The target is a carboxyltransferase domain-containing protein from Gammaproteobacteria.

Target sequence: MSQPQPRIEVAAIDSFVLRLFERIDEANMPWLLAAEENLRAAFGAALLDLVPSYTTLLLQYDLLQLDPGEARARIAAALSDLRPKRQDGGRLHILPTWYDPRVGPDLAPLARRKQLGVAELIRRHSQREYRVFALGFSPGFAFMGLVEEALAAPRLATPRQRIAAGSVGIAERQTAVYPQASPGGWNLLGRCPVRLFDLTLDGYSLLRAGDRVRFEPIGHAEFVRLGGDDTPLEVQA

Starting binder sequence: GGEDLTPAERIYAAGEILKPPRDIEDLRARVKLFVEVFPEYADFTLSEIDKMTYEELDGYFLYFGIEFGIREFE

All structures and outcomes here are computed predictions, and none has been measured in an experiment.

## Mutant 1: positions 9 and 59

Changing the binder's glutamate 9 to valine and glycine 59 to proline is predicted to weaken binding greatly against the starting design, the first incumbent. In that design, Glu9 on helix 1 rests on target Ala11, and Gly59 on helix 4 grazes the target's Ala181–Pro183 loop. The mutant cannot be placed reliably. Proline may distort the helix, but its effect is not isolated.

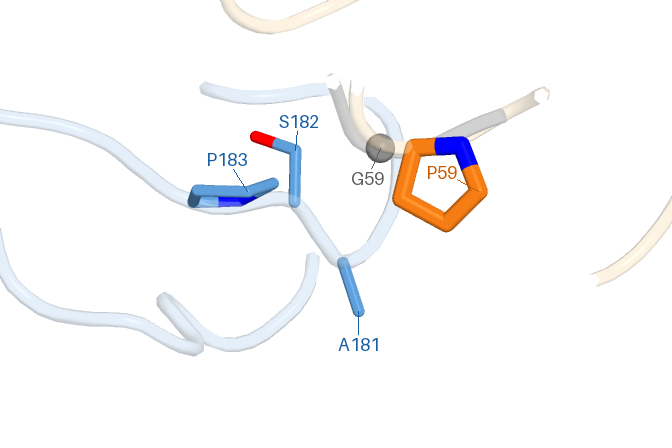
Glycine 59 to proline near target Ala181, Ser182 and Pro183, with the old residue gray, the new one orange and the target's residues blue. Only one of the repeated predictions is pictured each time, with dashes for its possible hydrogen bonds; some don't hold up in repeat predictions, and the text doesn't count them.

## Mutant 2: positions 9 and 67

Glutamate 9 to isoleucine with glutamate 67 to glutamine is strongly disfavored by the calculation. The incumbent's Glu67 forms a salt bridge with target Arg155, which neutral glutamine cannot reproduce. With paired replacements and no dependable model of the complex, the cost of losing that charge is unknown.

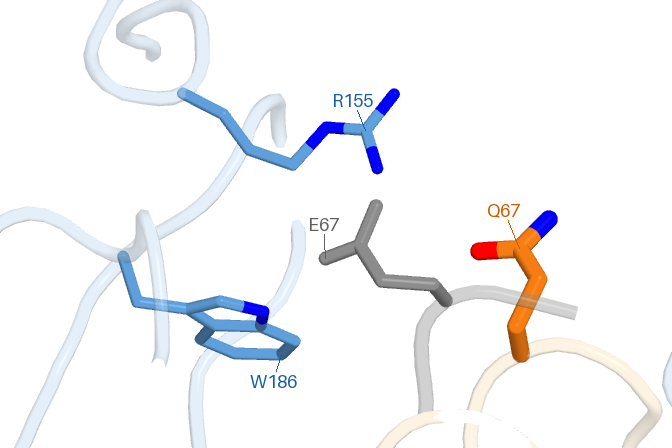
Glutamate 67 to glutamine, overlaid on the incumbent's pose beside target Arg155 and Trp186.

## Mutant 3: position 9

With glutamate 9 to isoleucine alone, the design is predicted to bind far worse. Its position on the target becomes uncertain, so this replacement could account for mutant 2 by itself. Binder Glu9's modest contact with target Ala11 does not explain so large a loss.

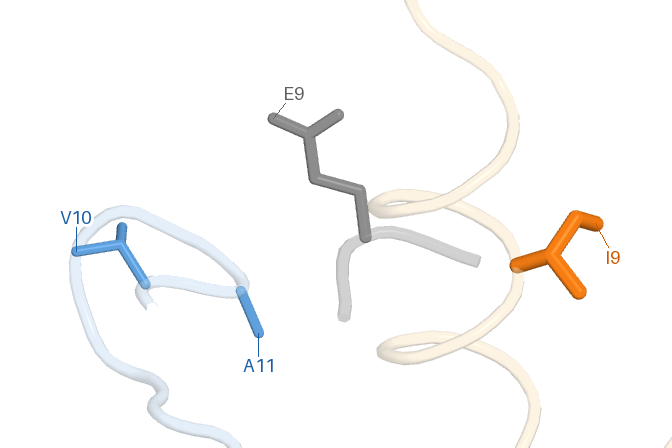
Glutamate 9 to isoleucine, overlaid on the incumbent's pose beside target Val10 and Ala11.

## Mutant 4: position 73

Phenylalanine 73 to methionine leaves predicted binding about the same, and the incumbent stays. In the binder's tail, Phe73 lies against target Ser53, Tyr54 and Thr56, whereas methionine touches target Ser53 and Phe137. A flexible hydrophobic side chain apparently can stand in for the ring.

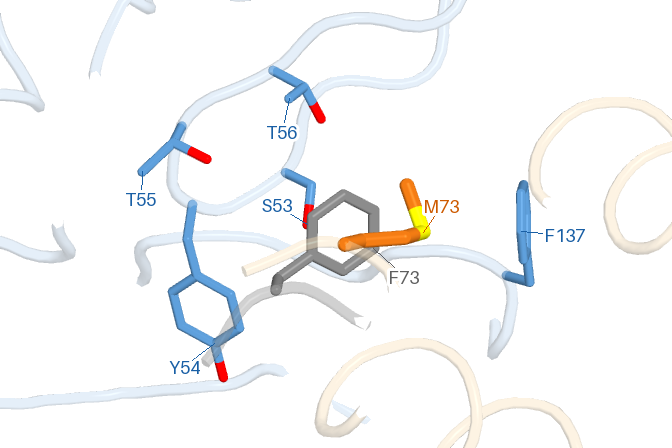
Phenylalanine 73 to methionine among target Ser53, Tyr54, Thr56 and Phe137.

## Mutant 5: positions 16 and 65

Glutamate 16 to tyrosine plus glycine 65 to glutamine is predicted to weaken binding sharply. In the incumbent, Glu16 only brushes target Gln60, and Gly65 just reaches target Ser138. Larger side chains might crowd these edges, but the mutant gives no trustworthy complex in which to check.

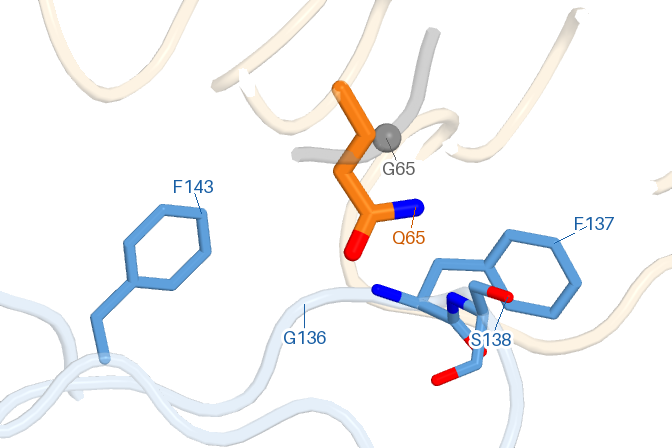
Glycine 65 to glutamine near target Phe137, Ser138 and Phe143.

## Mutant 6: positions 12 and 59

The calculation strongly disfavors tyrosine 12 to proline combined with glycine 59 to valine. Binder Tyr12 covers target Ala11, Ala12 and Ser15 in the incumbent, while the mutant has no well-defined placement. Proline removes the ring and may disrupt helix 1, and valine adds a branched side chain close to the target. Either could be responsible.

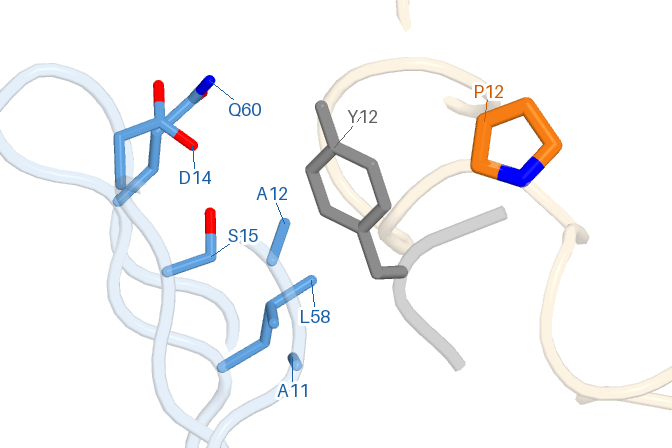
Tyrosine 12 to proline, overlaid on the incumbent's pose near target Ala11, Ala12 and Ser15.

## Mutant 7: position 59

Glycine 59 to asparagine, on its own, is predicted to weaken binding severely. No reliable complex emerges. Although binder Gly59 makes little contact with target Ala181, Ser182 and Pro183, its lack of a side chain may be what lets helix 4 approach that loop.

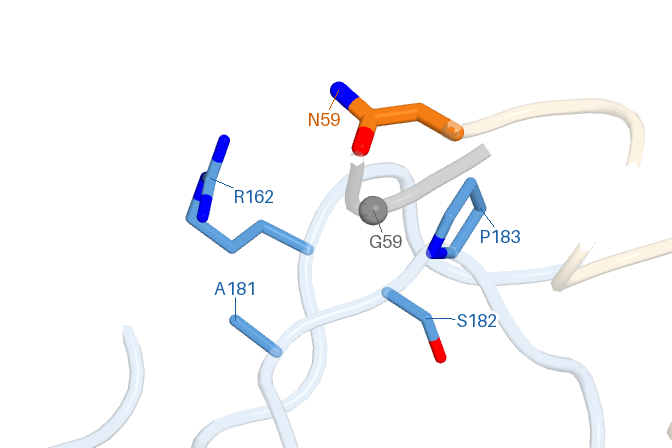
Glycine 59 to asparagine beside target Arg162, Ala181, Ser182 and Pro183.

## Mutant 8: positions 14 and 43

The mutant carrying alanine 14 to isoleucine and aspartate 43 to isoleucine is predicted to bind far better and becomes the incumbent. Binder residue 14 touches target Phe137 both before and after. Asp43, in a binder loop, has no consistent partner, but Ile43 settles on target Pro159 and Pro183, whose nonpolar rings plausibly suit it better than a carboxylate.

Binder Phe44 also gains contact with target Gln161 and Pro183, and binder Lys19 hydrogen-bonds to target Gln60, while binder Glu55 loses its salt bridge to target Arg162. This comparison does not separate the two replacements.

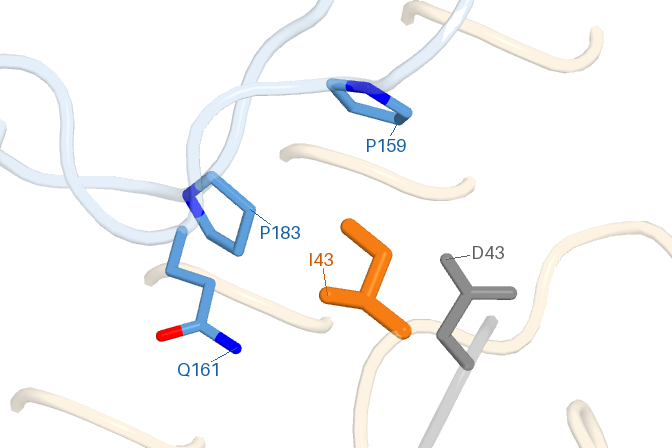
Aspartate 43 to isoleucine near target Pro159, Gln161 and Pro183, with the old binder overlaid on the new pose.

## Mutant 9: positions 9 and 59

Glutamate 9 to leucine with glycine 59 to alanine is heavily disfavored by the calculation relative to the new incumbent. Binder Leu9 has no lasting contact, Ala59 presses on target Ser182, and binder Tyr12 loses target Ala11 and Ser15. Even a methyl group at position 59 may shift the binder, though the loss of its Glu9 is also a suspect.

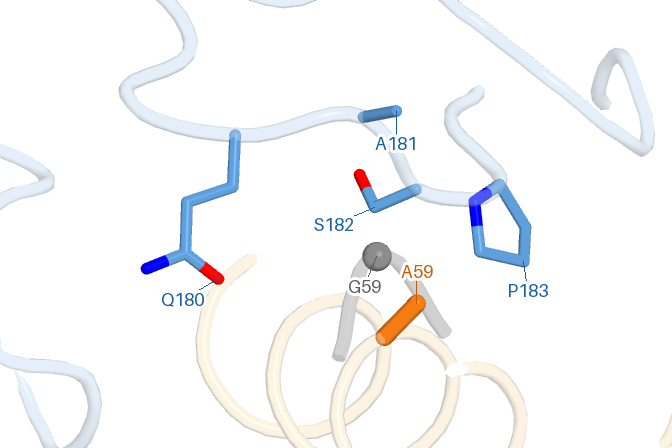
Glycine 59 to alanine beside the target's Gln180–Pro183 loop.

## Mutant 10: positions 15 and 74

Together, glycine 15 to histidine and glutamate 74 to glutamine are predicted to strengthen binding, and both are carried forward. Where binder Gly15 scarcely reaches target Phe137, histidine fills the space against target Asp49, Leu58 and Phe137 and hydrogen-bonds to the aspartate.

The binder's terminal Glu74 pairs with target Arg155 but also sits near the like charge of target Glu172. Neutral Gln74 instead rests on target Ile24 and makes backbone-mediated hydrogen bonds with target Ser53, Tyr54 and Thr55. Better filling and a repositioned tail may both contribute.

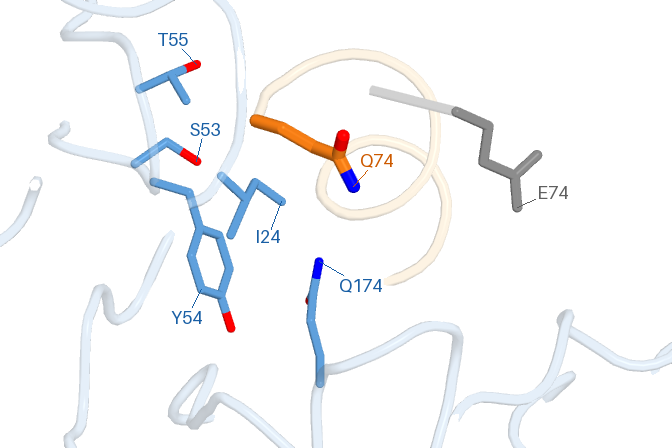
Glutamate 74 to glutamine near target Ile24, Ser53, Tyr54 and Thr55, with the old binder overlaid on the new pose.

## Mutant 11: positions 8 and 73

With alanine 8 to arginine and phenylalanine 73 to aspartate, the design is predicted to bind worse. Binder Ala8 fits against target Ala11 and Val17, whereas arginine touches the target's Glu9. Binder Asp73 hydrogen-bonds to target Ser53, Thr56 and the Tyr54 backbone, but gives up the ring's contacts with target Val51, Leu57, Leu58 and Phe137. The new polar contacts seem not to repay the nonpolar packing lost across the two sites.

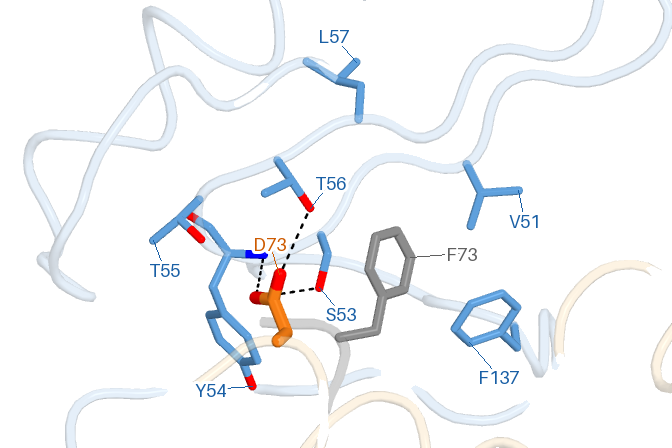
Phenylalanine 73 to aspartate among target Val51, Ser53, Tyr54, Thr56 and Phe137.

## Mutant 12: position 70

Isoleucine 70 to serine is predicted to weaken binding greatly. The incumbent's Ile70 nestles among target Arg155, Ala171, Gln174 and Trp186. Small, polar serine probably leaves that space unfilled, and the mutant cannot be positioned with confidence.

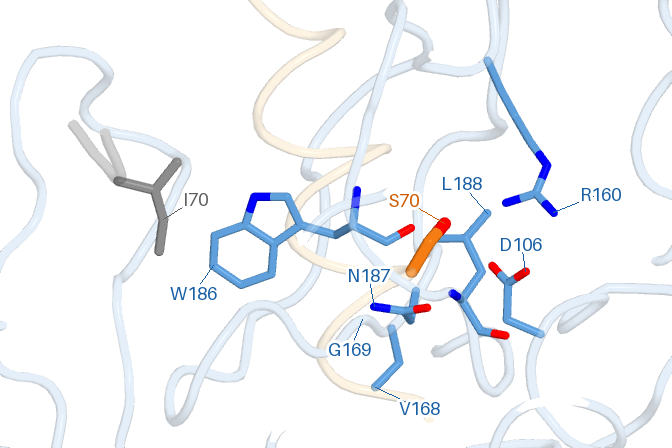
Isoleucine 70 to serine, overlaid on the incumbent's pose, with target residues including Val168, Gly169 and Trp186.

## Mutant 13: position 66

Isoleucine 66 to aspartate is strongly disfavored by the calculation. Binder Ile66 occupies an aromatic pocket formed by target Phe141, Tyr178 and Trp186, and aspartate keeps only the phenylalanine contact. The likely costs are lost packing and the removal of water from a charged group.

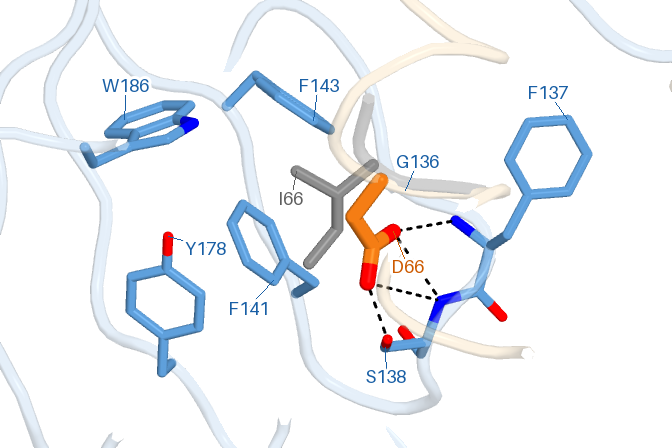
Isoleucine 66 to aspartate beside target Phe141, Tyr178 and Trp186.

## Mutant 14: positions 18 and 70

Leucine 18 to glutamine plus isoleucine 70 to valine gives a design predicted to bind far worse. Binder Gln18 still meets target Phe137, but offers the ring a polar side chain. The shorter Val70 keeps target Arg155 and Trp186 while losing Ala171 and Gln174. Reduced hydrophobic burial at either site could explain the drop.

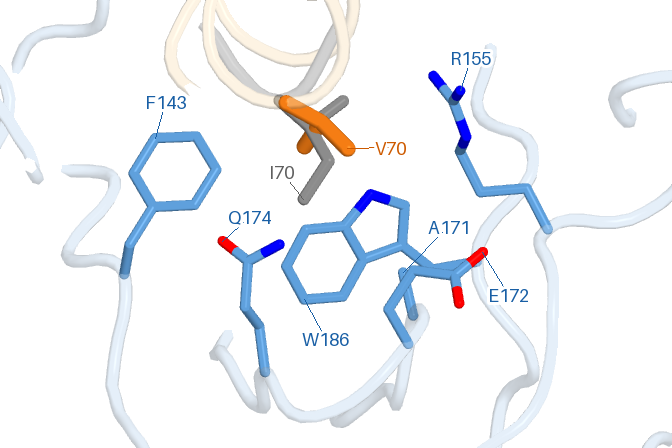
Isoleucine 70 to valine among target Arg155, Ala171, Gln174 and Trp186.

## Mutant 15: positions 16 and 69

Glutamate 16 to arginine with glycine 69 to tyrosine is neither favored nor disfavored by the calculation, so neither is kept. Binder Tyr69 reaches a broad target patch including Tyr54, Phe137 and Phe143, while Arg16 loses the glutamate's hydrogen bond to target Gln60. The effects may cancel, or both may be small.

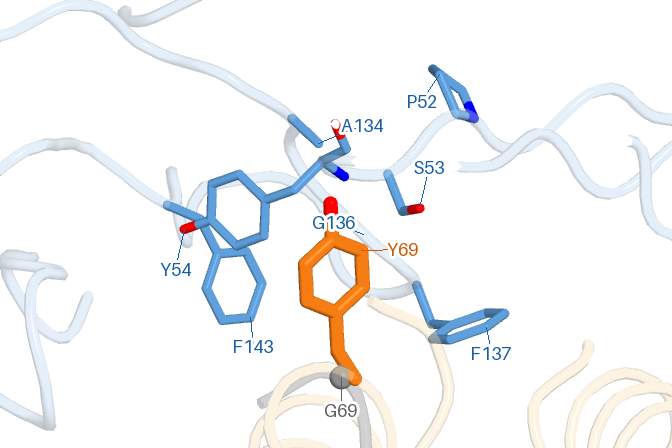
Glycine 69 to tyrosine near target Ser53, Tyr54, Phe137 and Phe143.

## Mutant 16: positions 9 and 66

Combining glutamate 9 to arginine with isoleucine 66 to aspartate is predicted to weaken binding sharply. Binder Arg9 lies on target Ala11, and Asp66 again misses target Tyr178 and Trp186. Mutant 13 shows that the aspartate suffices for a large loss, so little can be inferred about the arginine.

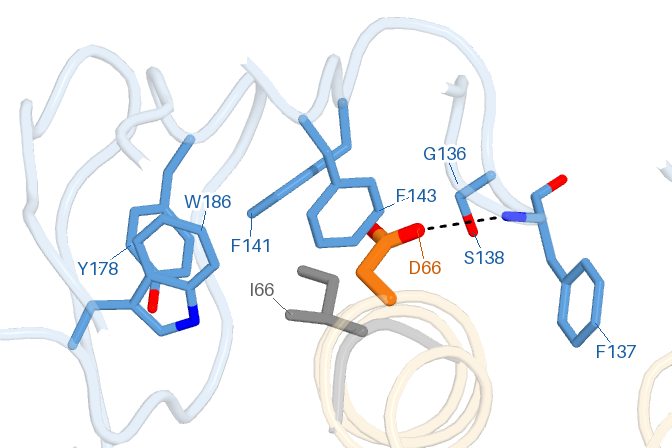
Isoleucine 66 to aspartate with target Phe141, Phe143, Tyr178 and Trp186.

## Mutant 17: position 14

With isoleucine 14 to alanine, the design is predicted to bind better and takes over as incumbent. The restored alanine only skims target Phe137, against which isoleucine packs, so the contacts do not explain the gain. The result suggests that binder Ile43 drives the improvement in mutant 8, although the surrounding sequence now differs.

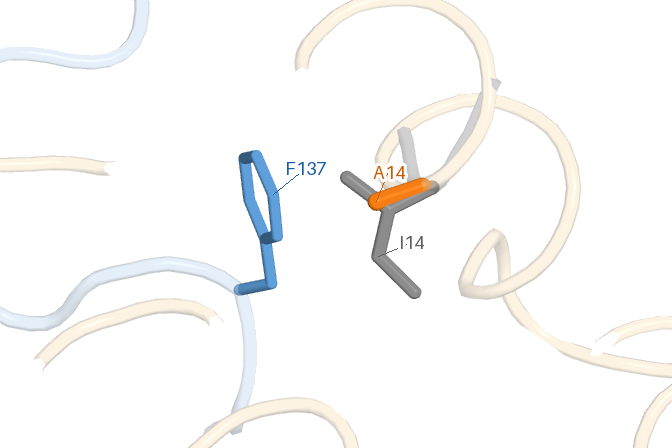
Isoleucine 14 to alanine beside target Phe137.

## Mutant 18: positions 62 and 66

The calculation heavily disfavors leucine 62 to tyrosine paired with isoleucine 66 to valine. The incumbent's Leu62 rests on target Pro179 and Gln180, next to the aromatic pocket holding binder Ile66. Tyrosine may be too bulky or valine too short, but there is no credible mutant complex to decide between them.

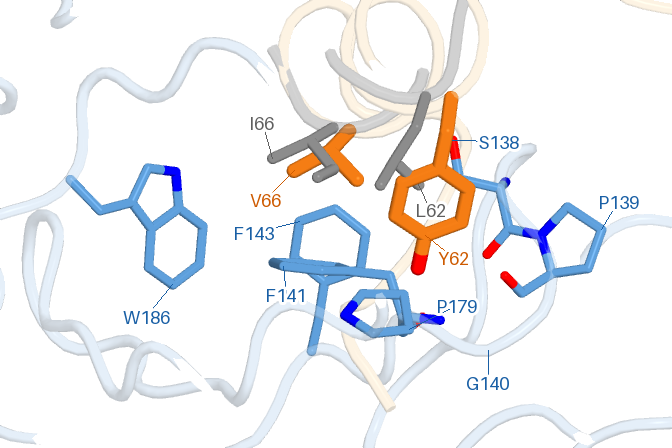
Leucine 62 to tyrosine and isoleucine 66 to valine, overlaid on the incumbent's pose near target Phe141, Pro179 and Trp186.

## What the predictions favor

The best design is mutant 17, which is predicted to bind far better than the start. It carries glycine 15 to histidine, aspartate 43 to isoleucine and glutamate 74 to glutamine.

Final binder sequence: GGEDLTPAERIYAAHEILKPPRDIEDLRARVKLFVEVFPEYAIFTLSEIDKMTYEELDGYFLYFGIEFGIREFQ

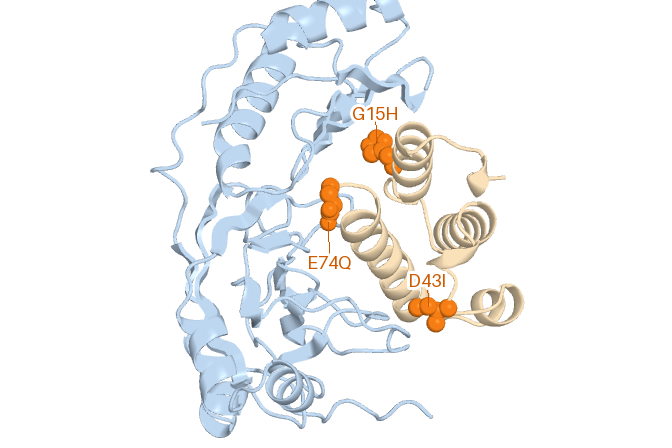
The final complex, with the target pale blue, the binder pale orange and the side chains that differ from the start as orange spheres.

The predictions favor a hydrophobic core on binder helix 4, with Ile66 against target Phe141, Tyr178 and Trp186, and Ile70 beside target Arg155 and Trp186. Single replacements support both isoleucines. In the model, binder Leu62 and Tyr63 extend this surface along the target's Pro179–Gly184 loop, Ile43 covers target Pro159 and Pro183, and Glu67 pairs with target Arg155.

On helix 1, the favored design sets Ala8, Ile11 and Tyr12 against the target's strands, Leu18 on target Phe137, and His15 within hydrogen-bonding reach of target Asp49. Alanine is preferred to isoleucine at binder position 14. The favored tail has a hydrophobic residue at 73 and neutral glutamine at 74 along target Ser53–Thr55. Much of this rests on paired replacements or modelled contacts alone.

The predictions argue against putting a charge at binder position 66 or a small polar residue at 70, and against replacing the binder's Gly59 or Glu9, however slight their contacts look.